Student: The target is zebrafish gamma-crystallin N-A. The site is an exposed strand with a short helix and loops beside it, and the binder is a 90-residue miniprotein.

Target sequence: MSQYSGKIVFFEGKCFTGRRLEVFGDCDNFQDRGFMNRVNSIRVESGAWVCFDHPDFKGQQYMLEKGEYPDFQRWNGHNDHMGSCKPIKMHGEQYRMELFEGQNFTGQCVELCDDCPFLQSTGFSKNCLNSIKVYGDGAWAMYEEPNYRGRMYIVERGNYCAFTEWQSENPNIQSIRRVVNYF

Starting binder: GGEMLERLKQRIIRALRRRYRDEPDIRVEVEGEIQELDGIEYYVFLIHIIRTNPDGTEEVRQVAFVIPRLPGEEAARVLERILERYLASQ

Predicted structure:
Amino acid sequence: MSQYSGKIVFFEGKCFTGRRLEVFGDCDNFQDRGFMNRVNSIRVESGAWVCFDHPDFKGQQYMLEKGEYPDFQRWNGHNDHMGSCKPIKMHGEQYRMELFEGQNFTGQCVELCDDCPFLQSTGFSKNCLNSIKVYGDGAWAMYEEPNYRGRMYIVERGNYCAFTEWQSENPNIQSIRRVVNYF
Amino acid sequence: GGEMLERLKQRIIRALRRRYRDEPDIRVEVEGEIQELDGIEYYVFLIHIIRTNPDGTEEVRQVAFVIPRLPGEEAARVLERILERYLASQ
Repeated sequence: MSQYSGKIVFFEGKCFTGRRLEVFGDCDNFQDRGFMNRVNSIRVESGAWVCFDHPDFKGQQYMLEKGEYPDFQRWNGHNDHMGSCKPIKMHGEQYRMELFEGQNFTGQCVELCDDCPFLQSTGFSKNCLNSIKVYGDGAWAMYEEPNYRGRMYIVERGNYCAFTEWQSENPNIQSIRRVVNYF
Repeated sequence: GGEMLERLKQRIIRALRRRYRDEPDIRVEVEGEIQELDGIEYYVFLIHIIRTNPDGTEEVRQVAFVIPRLPGEEAARVLERILERYLASQ
């Protein structure tokens, strides 16, 4: 048996009420499974997940770690729309990334192996993270505000030559942390 | 606070010099300071790992460690976990 996915349960109603959708791996369209695109609570039984407010892994991203989310404010959502999800598959303990000021891995570069609550402490100016390289087998969450607040983007092993590669509209990352709560 | 900052800095220097002891073209330089964000103080270390090429030019890798200024020995324990993770990734 494969151990590459966890279990996440989506509920139409708040506080884990109403119809439910159980997901064990990638789900590119909740409606294909007979579920409306309205989610008002979530229970993550195992794994860590990225959820998207549109089908096909598009739109705003929300990280869901093990635990209970009785309303959408608990995952920092603005509404009850959610249409796709996938597990964060890089759940290893090896965390290393390179942050670049310029696109295509140019300009000032800083390496991280652990959480950074304030990216400017590393010498980067605001609005200056334009490419990254992610190494190892651990995943990261990148945030537009210090202390892991604001809009969030999940990145896994690979090279991201521009901020659009992590689905952002701007280079405004100000904090970055490891994804560690899978269990 | 300046004693713990210097202690953590020297610990980083020792760990990285040991890691690169068999690479004579690499040297390590570490700068540390205390910075504050939202009422919480942090030890911030900027690490330069510098390789001198045969033609005399230098290639610099810059690494950042950011550690909350925790009481007692807790900051040192956090550093040890960061070092273990960093060294395993090299």

How do they meet?

Tutor: Binder strand 3 pairs with the backbone of target Glu111. Strands 1 and 2 cover the target's Pro117, Phe118, Ser121 and Thr122, while binder helix 2 lies against target Cys113 and Asp114. Every structure and binding outcome here is predicted rather than measured.

Student: The first candidate carries L46T and Q90S. On strand 2, Leu46 rests against target Thr122, while the terminal Gln90 hydrogen-bonds to target Glu111. What happens?

Tutor: Predicted binding is weaker. Neither new residue keeps a steady contact, and binder Arg85 loses its salt bridge to target Asp114. The shorter side chains may fail to reach their partners. The starting sequence remains the working design, on which candidates are built.

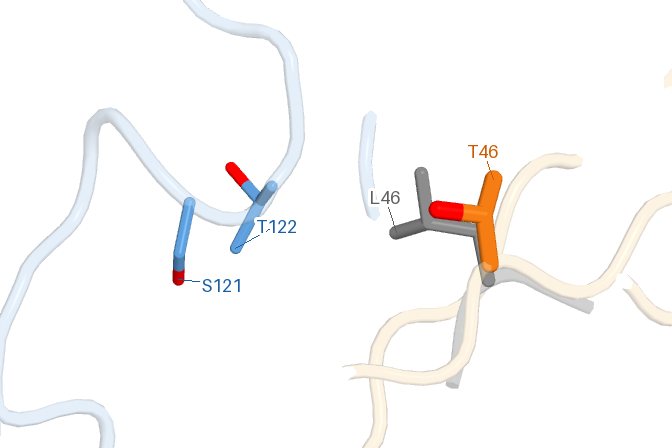
L46T near target Ser121 and Thr122, with the old side chain gray, the new one orange and target residues blue. Dashes in these pictures mark polar contacts in a single prediction; a bond that most other predictions lack is treated as absent in the text.

Student: What about L37N with V63I? Leu37, on strand 1, touches target Phe118 and Pro146; Val63, on strand 3, touches target Glu111.

Tutor: This candidate scores below the working design. Its placement on the target is uncertain, so contacts cannot tell us which mutation matters.

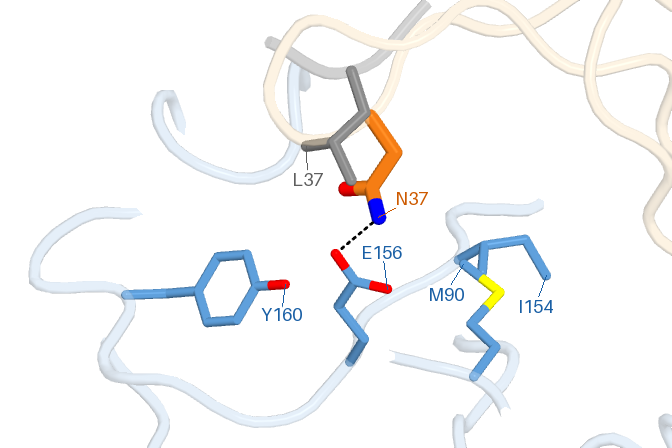
L37N, with the old binder overlaid on the new pose, beside target Met90, Ile154, Glu156 and Tyr160.

Student: Next come V66Y and R85N. Val66 on strand 3 meets target Pro117. Arg85 on helix 2 lies against target Tyr95 and Arg178 and forms that salt bridge with Asp114.

Tutor: The pair is predicted to impair binding severely, leaving no reliable arrangement. Tyrosine may crowd the proline, and asparagine lacks the charge for a salt bridge.

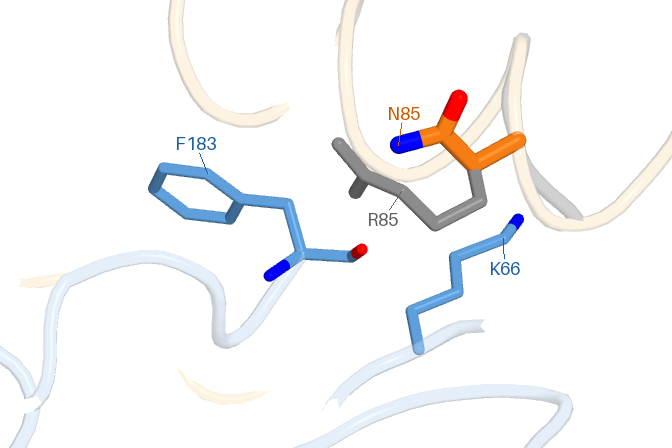
R85N, with the old binder overlaid on the new pose, beside target Lys66 and Phe183.

Student: And A64Y with I82L? Ala64 on strand 3 pairs with the backbone of target Glu111 and touches Thr122. Ile82 on helix 2 contacts target Asp114.

Tutor: Predicted binding is far weaker, and the complex is poorly defined. Tyrosine could be too bulky beside the target's helix, though I82L may contribute.

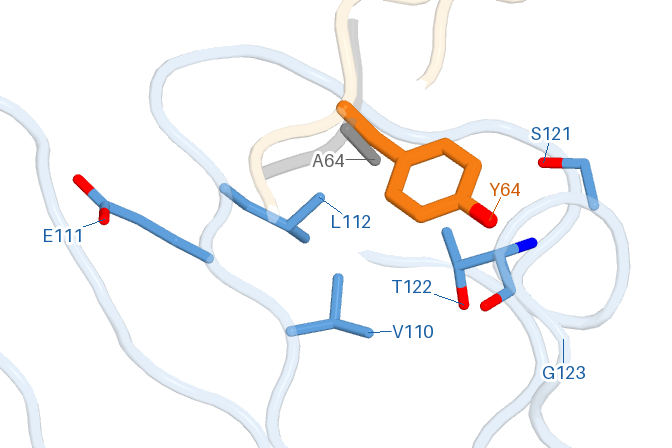
A64Y among target Val110, Glu111, Leu112, Ser121 and Thr122.

Student: V66L and R85D again replace the valine on target Pro117 and the arginine paired with target Asp114. How do they fare?

Tutor: They underperform badly in silico, with no dependable contacts to inspect. Aspartate would plausibly repel target Asp114, but its effect cannot be separated from the leucine's.

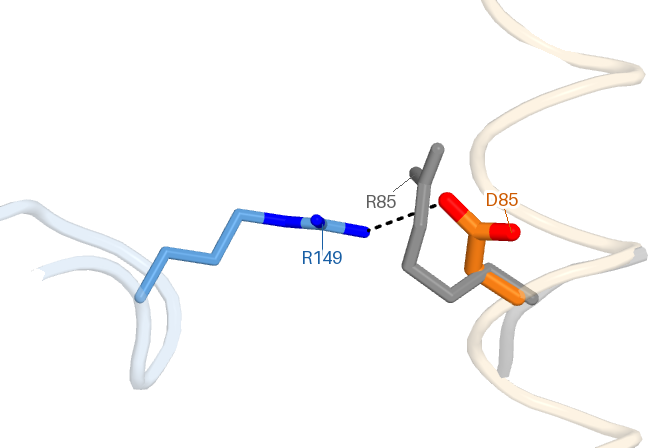
R85D, with the old binder overlaid on the new pose, beside target Arg149.

Student: What of D38E plus Y86V? Asp38, in a binder loop, hydrogen-bonds to target Asn147, and Tyr86 on helix 2 covers target Cys113.

Tutor: Together they are predicted to be very damaging, and the binder has no clear position. Valine may cover the cysteine poorly, or the longer glutamate may misplace the hydrogen bond.

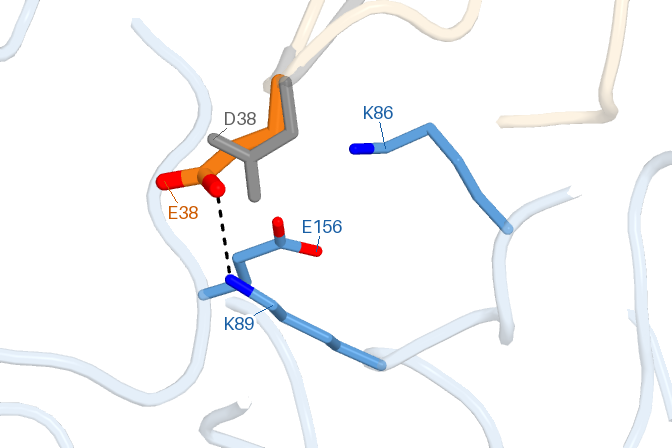
D38E, with the old binder overlaid on the new pose, beside target Lys86, Lys89 and Glu156.

Student: Now Q35S and A64H. Gln35 on strand 1 leans on target Ser121, and Ala64 on target Thr122.

Tutor: The candidate underperforms in silico. Ser35 touches target Phe118. His64 keeps the backbone pairing, reaches target Val110, Leu112, Ser121 and Thr122, and hydrogen-bonds to Ser121. However, binder Leu46, Ser89 and Gln90 lose contacts, so accommodating histidine may cost more elsewhere than it gains locally.

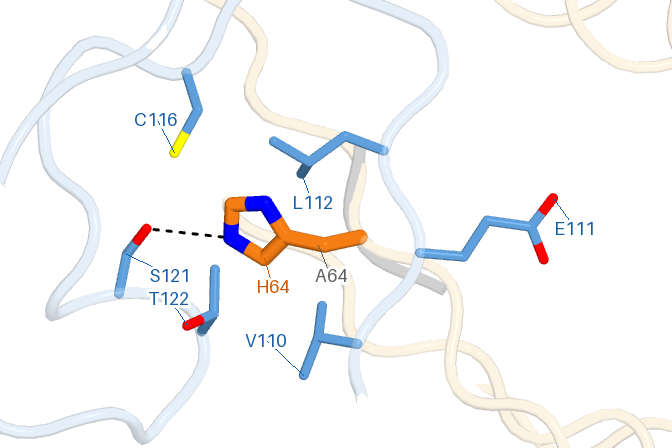
A64H among target Val110, Leu112, Ser121 and Thr122.

Student: Suppose L37N comes with Q62K. Leu37 sits on target Phe118 and Pro146, while Gln62 on strand 3 touches target Val110 and pairs with the Glu111 backbone.

Tutor: That scores far below the working design. The modelled placement is too uncertain to explain why.

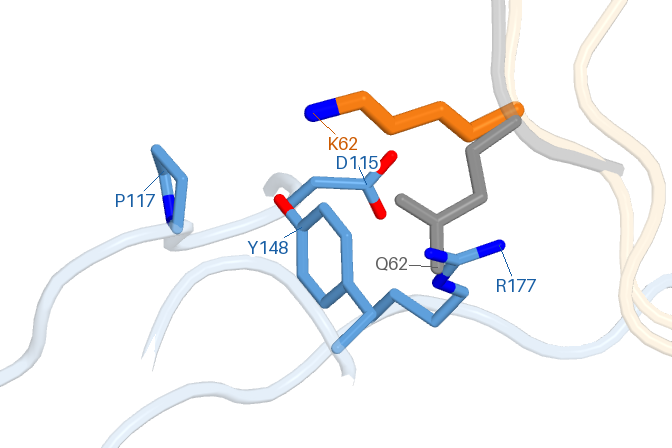
Q62K, with the old binder overlaid on the new pose, beside target Asp115, Pro117, Tyr148 and Arg177.

Student: And Q62K alone, replacing that same glutamine beside target Val110?

Tutor: Predicted binding is stronger, and this becomes the working design. Lys62 keeps the backbone bond to target Glu111 but loses the Val110 contact, and binder Gln90 loses its hydrogen bond. Those contacts do not explain the gain, although added positive charge might suit this acidic stretch of the target.

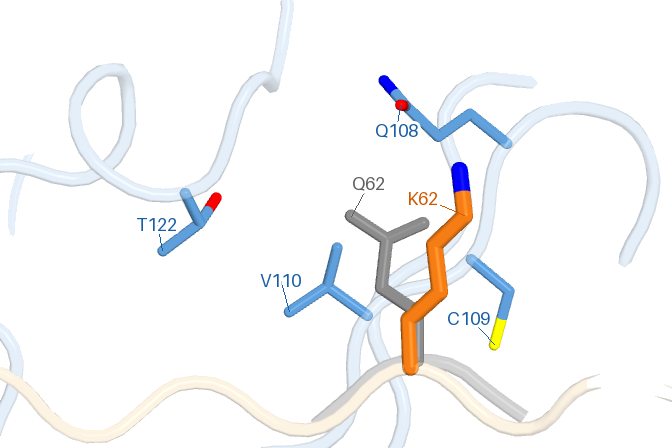
Q62K near target Gln108, Cys109, Val110 and Thr122.

Student: On that background, what do L37N and I82K do? Leu37 contacts target Phe118 and Pro146, and Ile82 contacts target Asp114.

Tutor: They are predicted to improve binding, and both are carried forward. Lys82 forms a salt bridge with target Asp114 and a hydrogen bond to the Asp115 backbone. Asn37 still touches target Phe118, now joined by binder Tyr42. Giving an acidic residue a positive partner in place of a hydrocarbon is the likelier benefit, since L37N also appears in two losing candidates, but neither mutation is isolated.

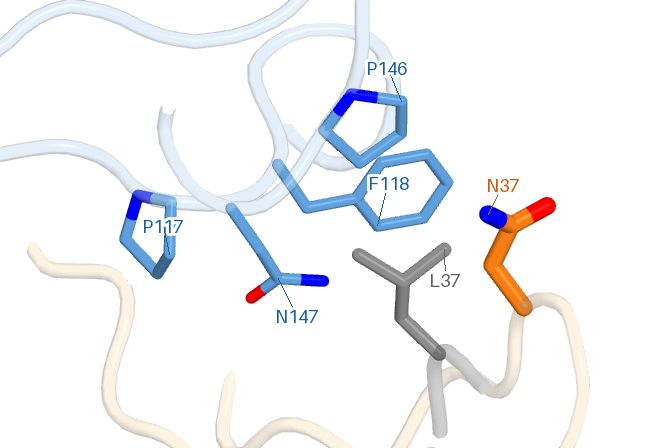
L37N near target Pro117, Phe118, Pro146 and Asn147.

Student: Next are K62W and F65Y on strand 3. In this working design, Lys62 touches target Val110 and pairs with Glu111, while Phe65 only grazes target Cys113.

Tutor: Predicted binding is much weaker, with no trustworthy fit. The larger side chains may disturb the pairing of the two strands.

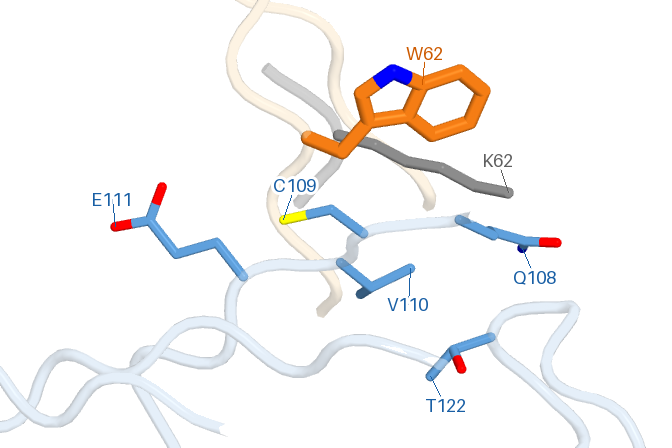
K62W near target Gln108, Val110, Glu111 and Thr122.

Student: How about D25N with K82I? Asp25 lies in a binder loop without a lasting target contact; Lys82 engages target Asp114 and Asp115.

Tutor: This scores far below the working design, and its geometry is unresolved. Because Asp25 has no steady partner on the target, losing the lysine's charge is the more plausible cause.

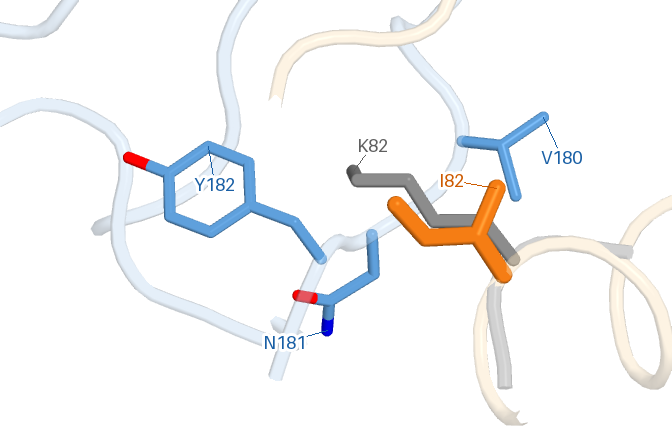
K82I, with the old binder overlaid on the new pose, beside target Val180, Asn181 and Tyr182.

Student: V63R changes only the valine lying against target Glu111. What is the result?

Tutor: It is predicted to be highly damaging. No convincing complex emerges, despite the opposite charges. Perhaps the compact, branched valine supports the strand, whereas arginine adds bulk and charge near binder Arg61 and target Arg96.

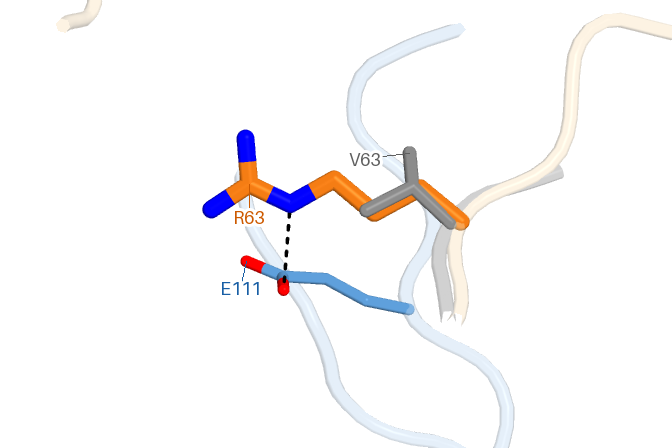
V63R beside target Glu111.

Student: Then Q35V with A64L. Gln35 touches target Ser121 and hydrogen-bonds to its backbone; Ala64 touches target Thr122.

Tutor: The combination is predicted to impair binding. Leu64 adds contacts with target Leu112 and Ser121, and Val35 meets target Phe118, but binder Tyr42, Leu46 and Val66 lose some packing. Those losses, along with the glutamine's hydrogen bond, may outweigh the gains.

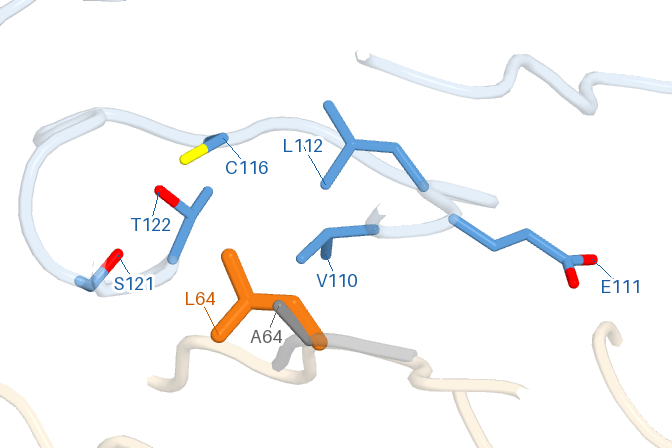
A64L among target Glu111, Leu112, Ser121 and Thr122.

Student: What about A64F and K82I, replacing the alanine at target Thr122 and the lysine paired with target Asp114?

Tutor: That candidate greatly underperforms in silico. Phe64 touches target Val110 and Thr122 but loses the backbone bond to Glu111. Ile82 still touches target Asp114, without a salt bridge. The ring may pry the strands apart, compounding the loss of charge.

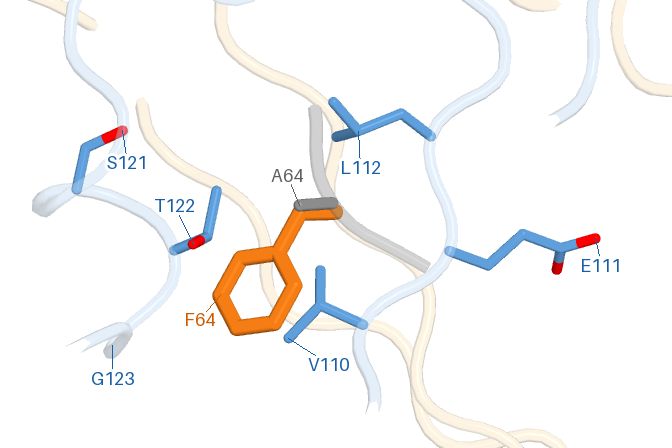
A64F among target Val110, Glu111, Leu112 and Thr122.

Student: Another candidate combines A64L with Y86W. The alanine meets target Glu111 and Thr122, and the tyrosine meets target Cys113.

Tutor: It outperforms the working design in silico and replaces it. Leu64 retains the backbone bond while nestling against target Leu112, Ser121 and Thr122, and Trp86 covers target Cys113. Binder Gln35 shifts from target Ser121 to Phe118, and binder Asn37 gains a hydrogen bond to target Asn147. Leucine may fill spare room while tryptophan offers a broader face. Since A64L loses when paired with Q35V, any benefit seems to depend on the accompanying residues.

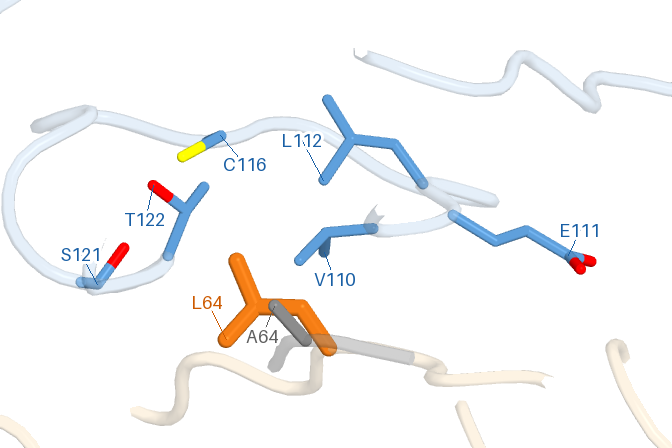
A64L with target Val110, Leu112, Cys116, Ser121 and Thr122.

Student: What does V44N do? Val44 on strand 2 rests on target Ser121.

Tutor: Predicted binding is weaker. Asn44 hydrogen-bonds to both the side chain and backbone of target Ser121, but binder Asn37, Tyr42 and Leu46 lose contacts. The new bonds may not repay the cost of taking an amide out of water, and valine generally suits a strand better.

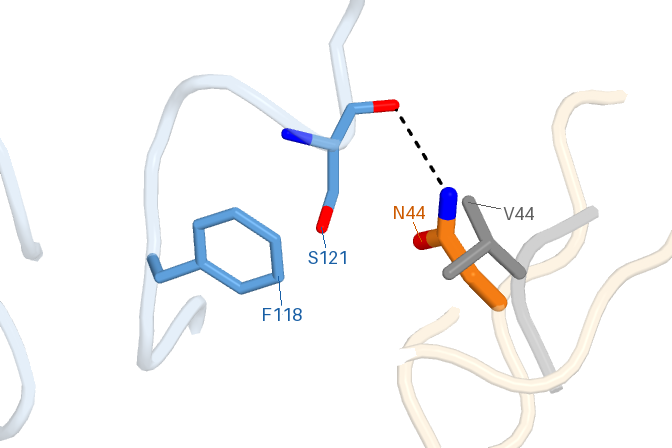
V44N near target Phe118 and Ser121.

Student: Which design comes out best overall?

Tutor: The one carrying L37N, Q62K, A64L, I82K and Y86W. It scores far above the start, and its interface is predicted with confidence.

Final binder: GGEMLERLKQRIIRALRRRYRDEPDIRVEVEGEIQENDGIEYYVFLIHIIRTNPDGTEEVRKVLFVIPRLPGEEAARVLERKLERWLASQ

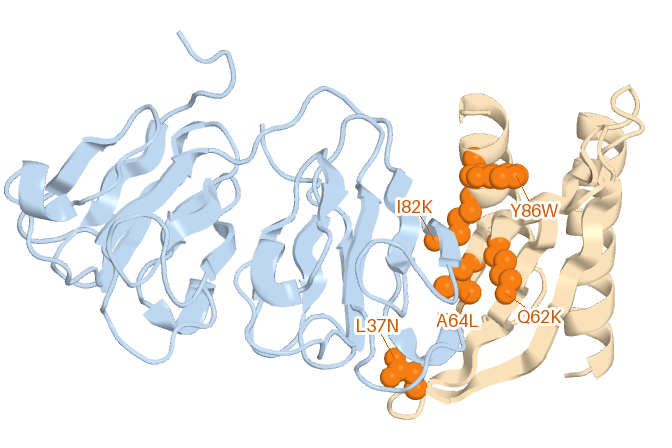
The final complex, with the target pale blue, the binder pale orange and side chains that differ from the start as orange spheres.

Student: So what does this target want from a binder?

Tutor: The predictions favor a strand whose positions 62 and 64 pair with the backbone of target Glu111, with binder Arg61 supplying a salt bridge. Lysine suits 62, and valine suits 63. Leucine at 64 fits against the target's helix, at least with tryptophan at 86 over target Cys113.

They also favor positive side chains at binder positions 82 and 85, facing target Asp114. Compact valines at 44 and 66 cover target Ser121 and Pro117, while binder Gln35, Asn37 and Tyr42 gather around target Phe118.

They disfavor arginine at 63 and asparagine at 44. Rings at 62 or 64, a small residue at 86 and loss of positive charge at 82 or 85 also look best avoided, though that evidence comes from paired mutations. Extra contacts alone are no guarantee of stronger predicted binding: the favored design keeps strand pairing, matched charges and nonpolar packing together.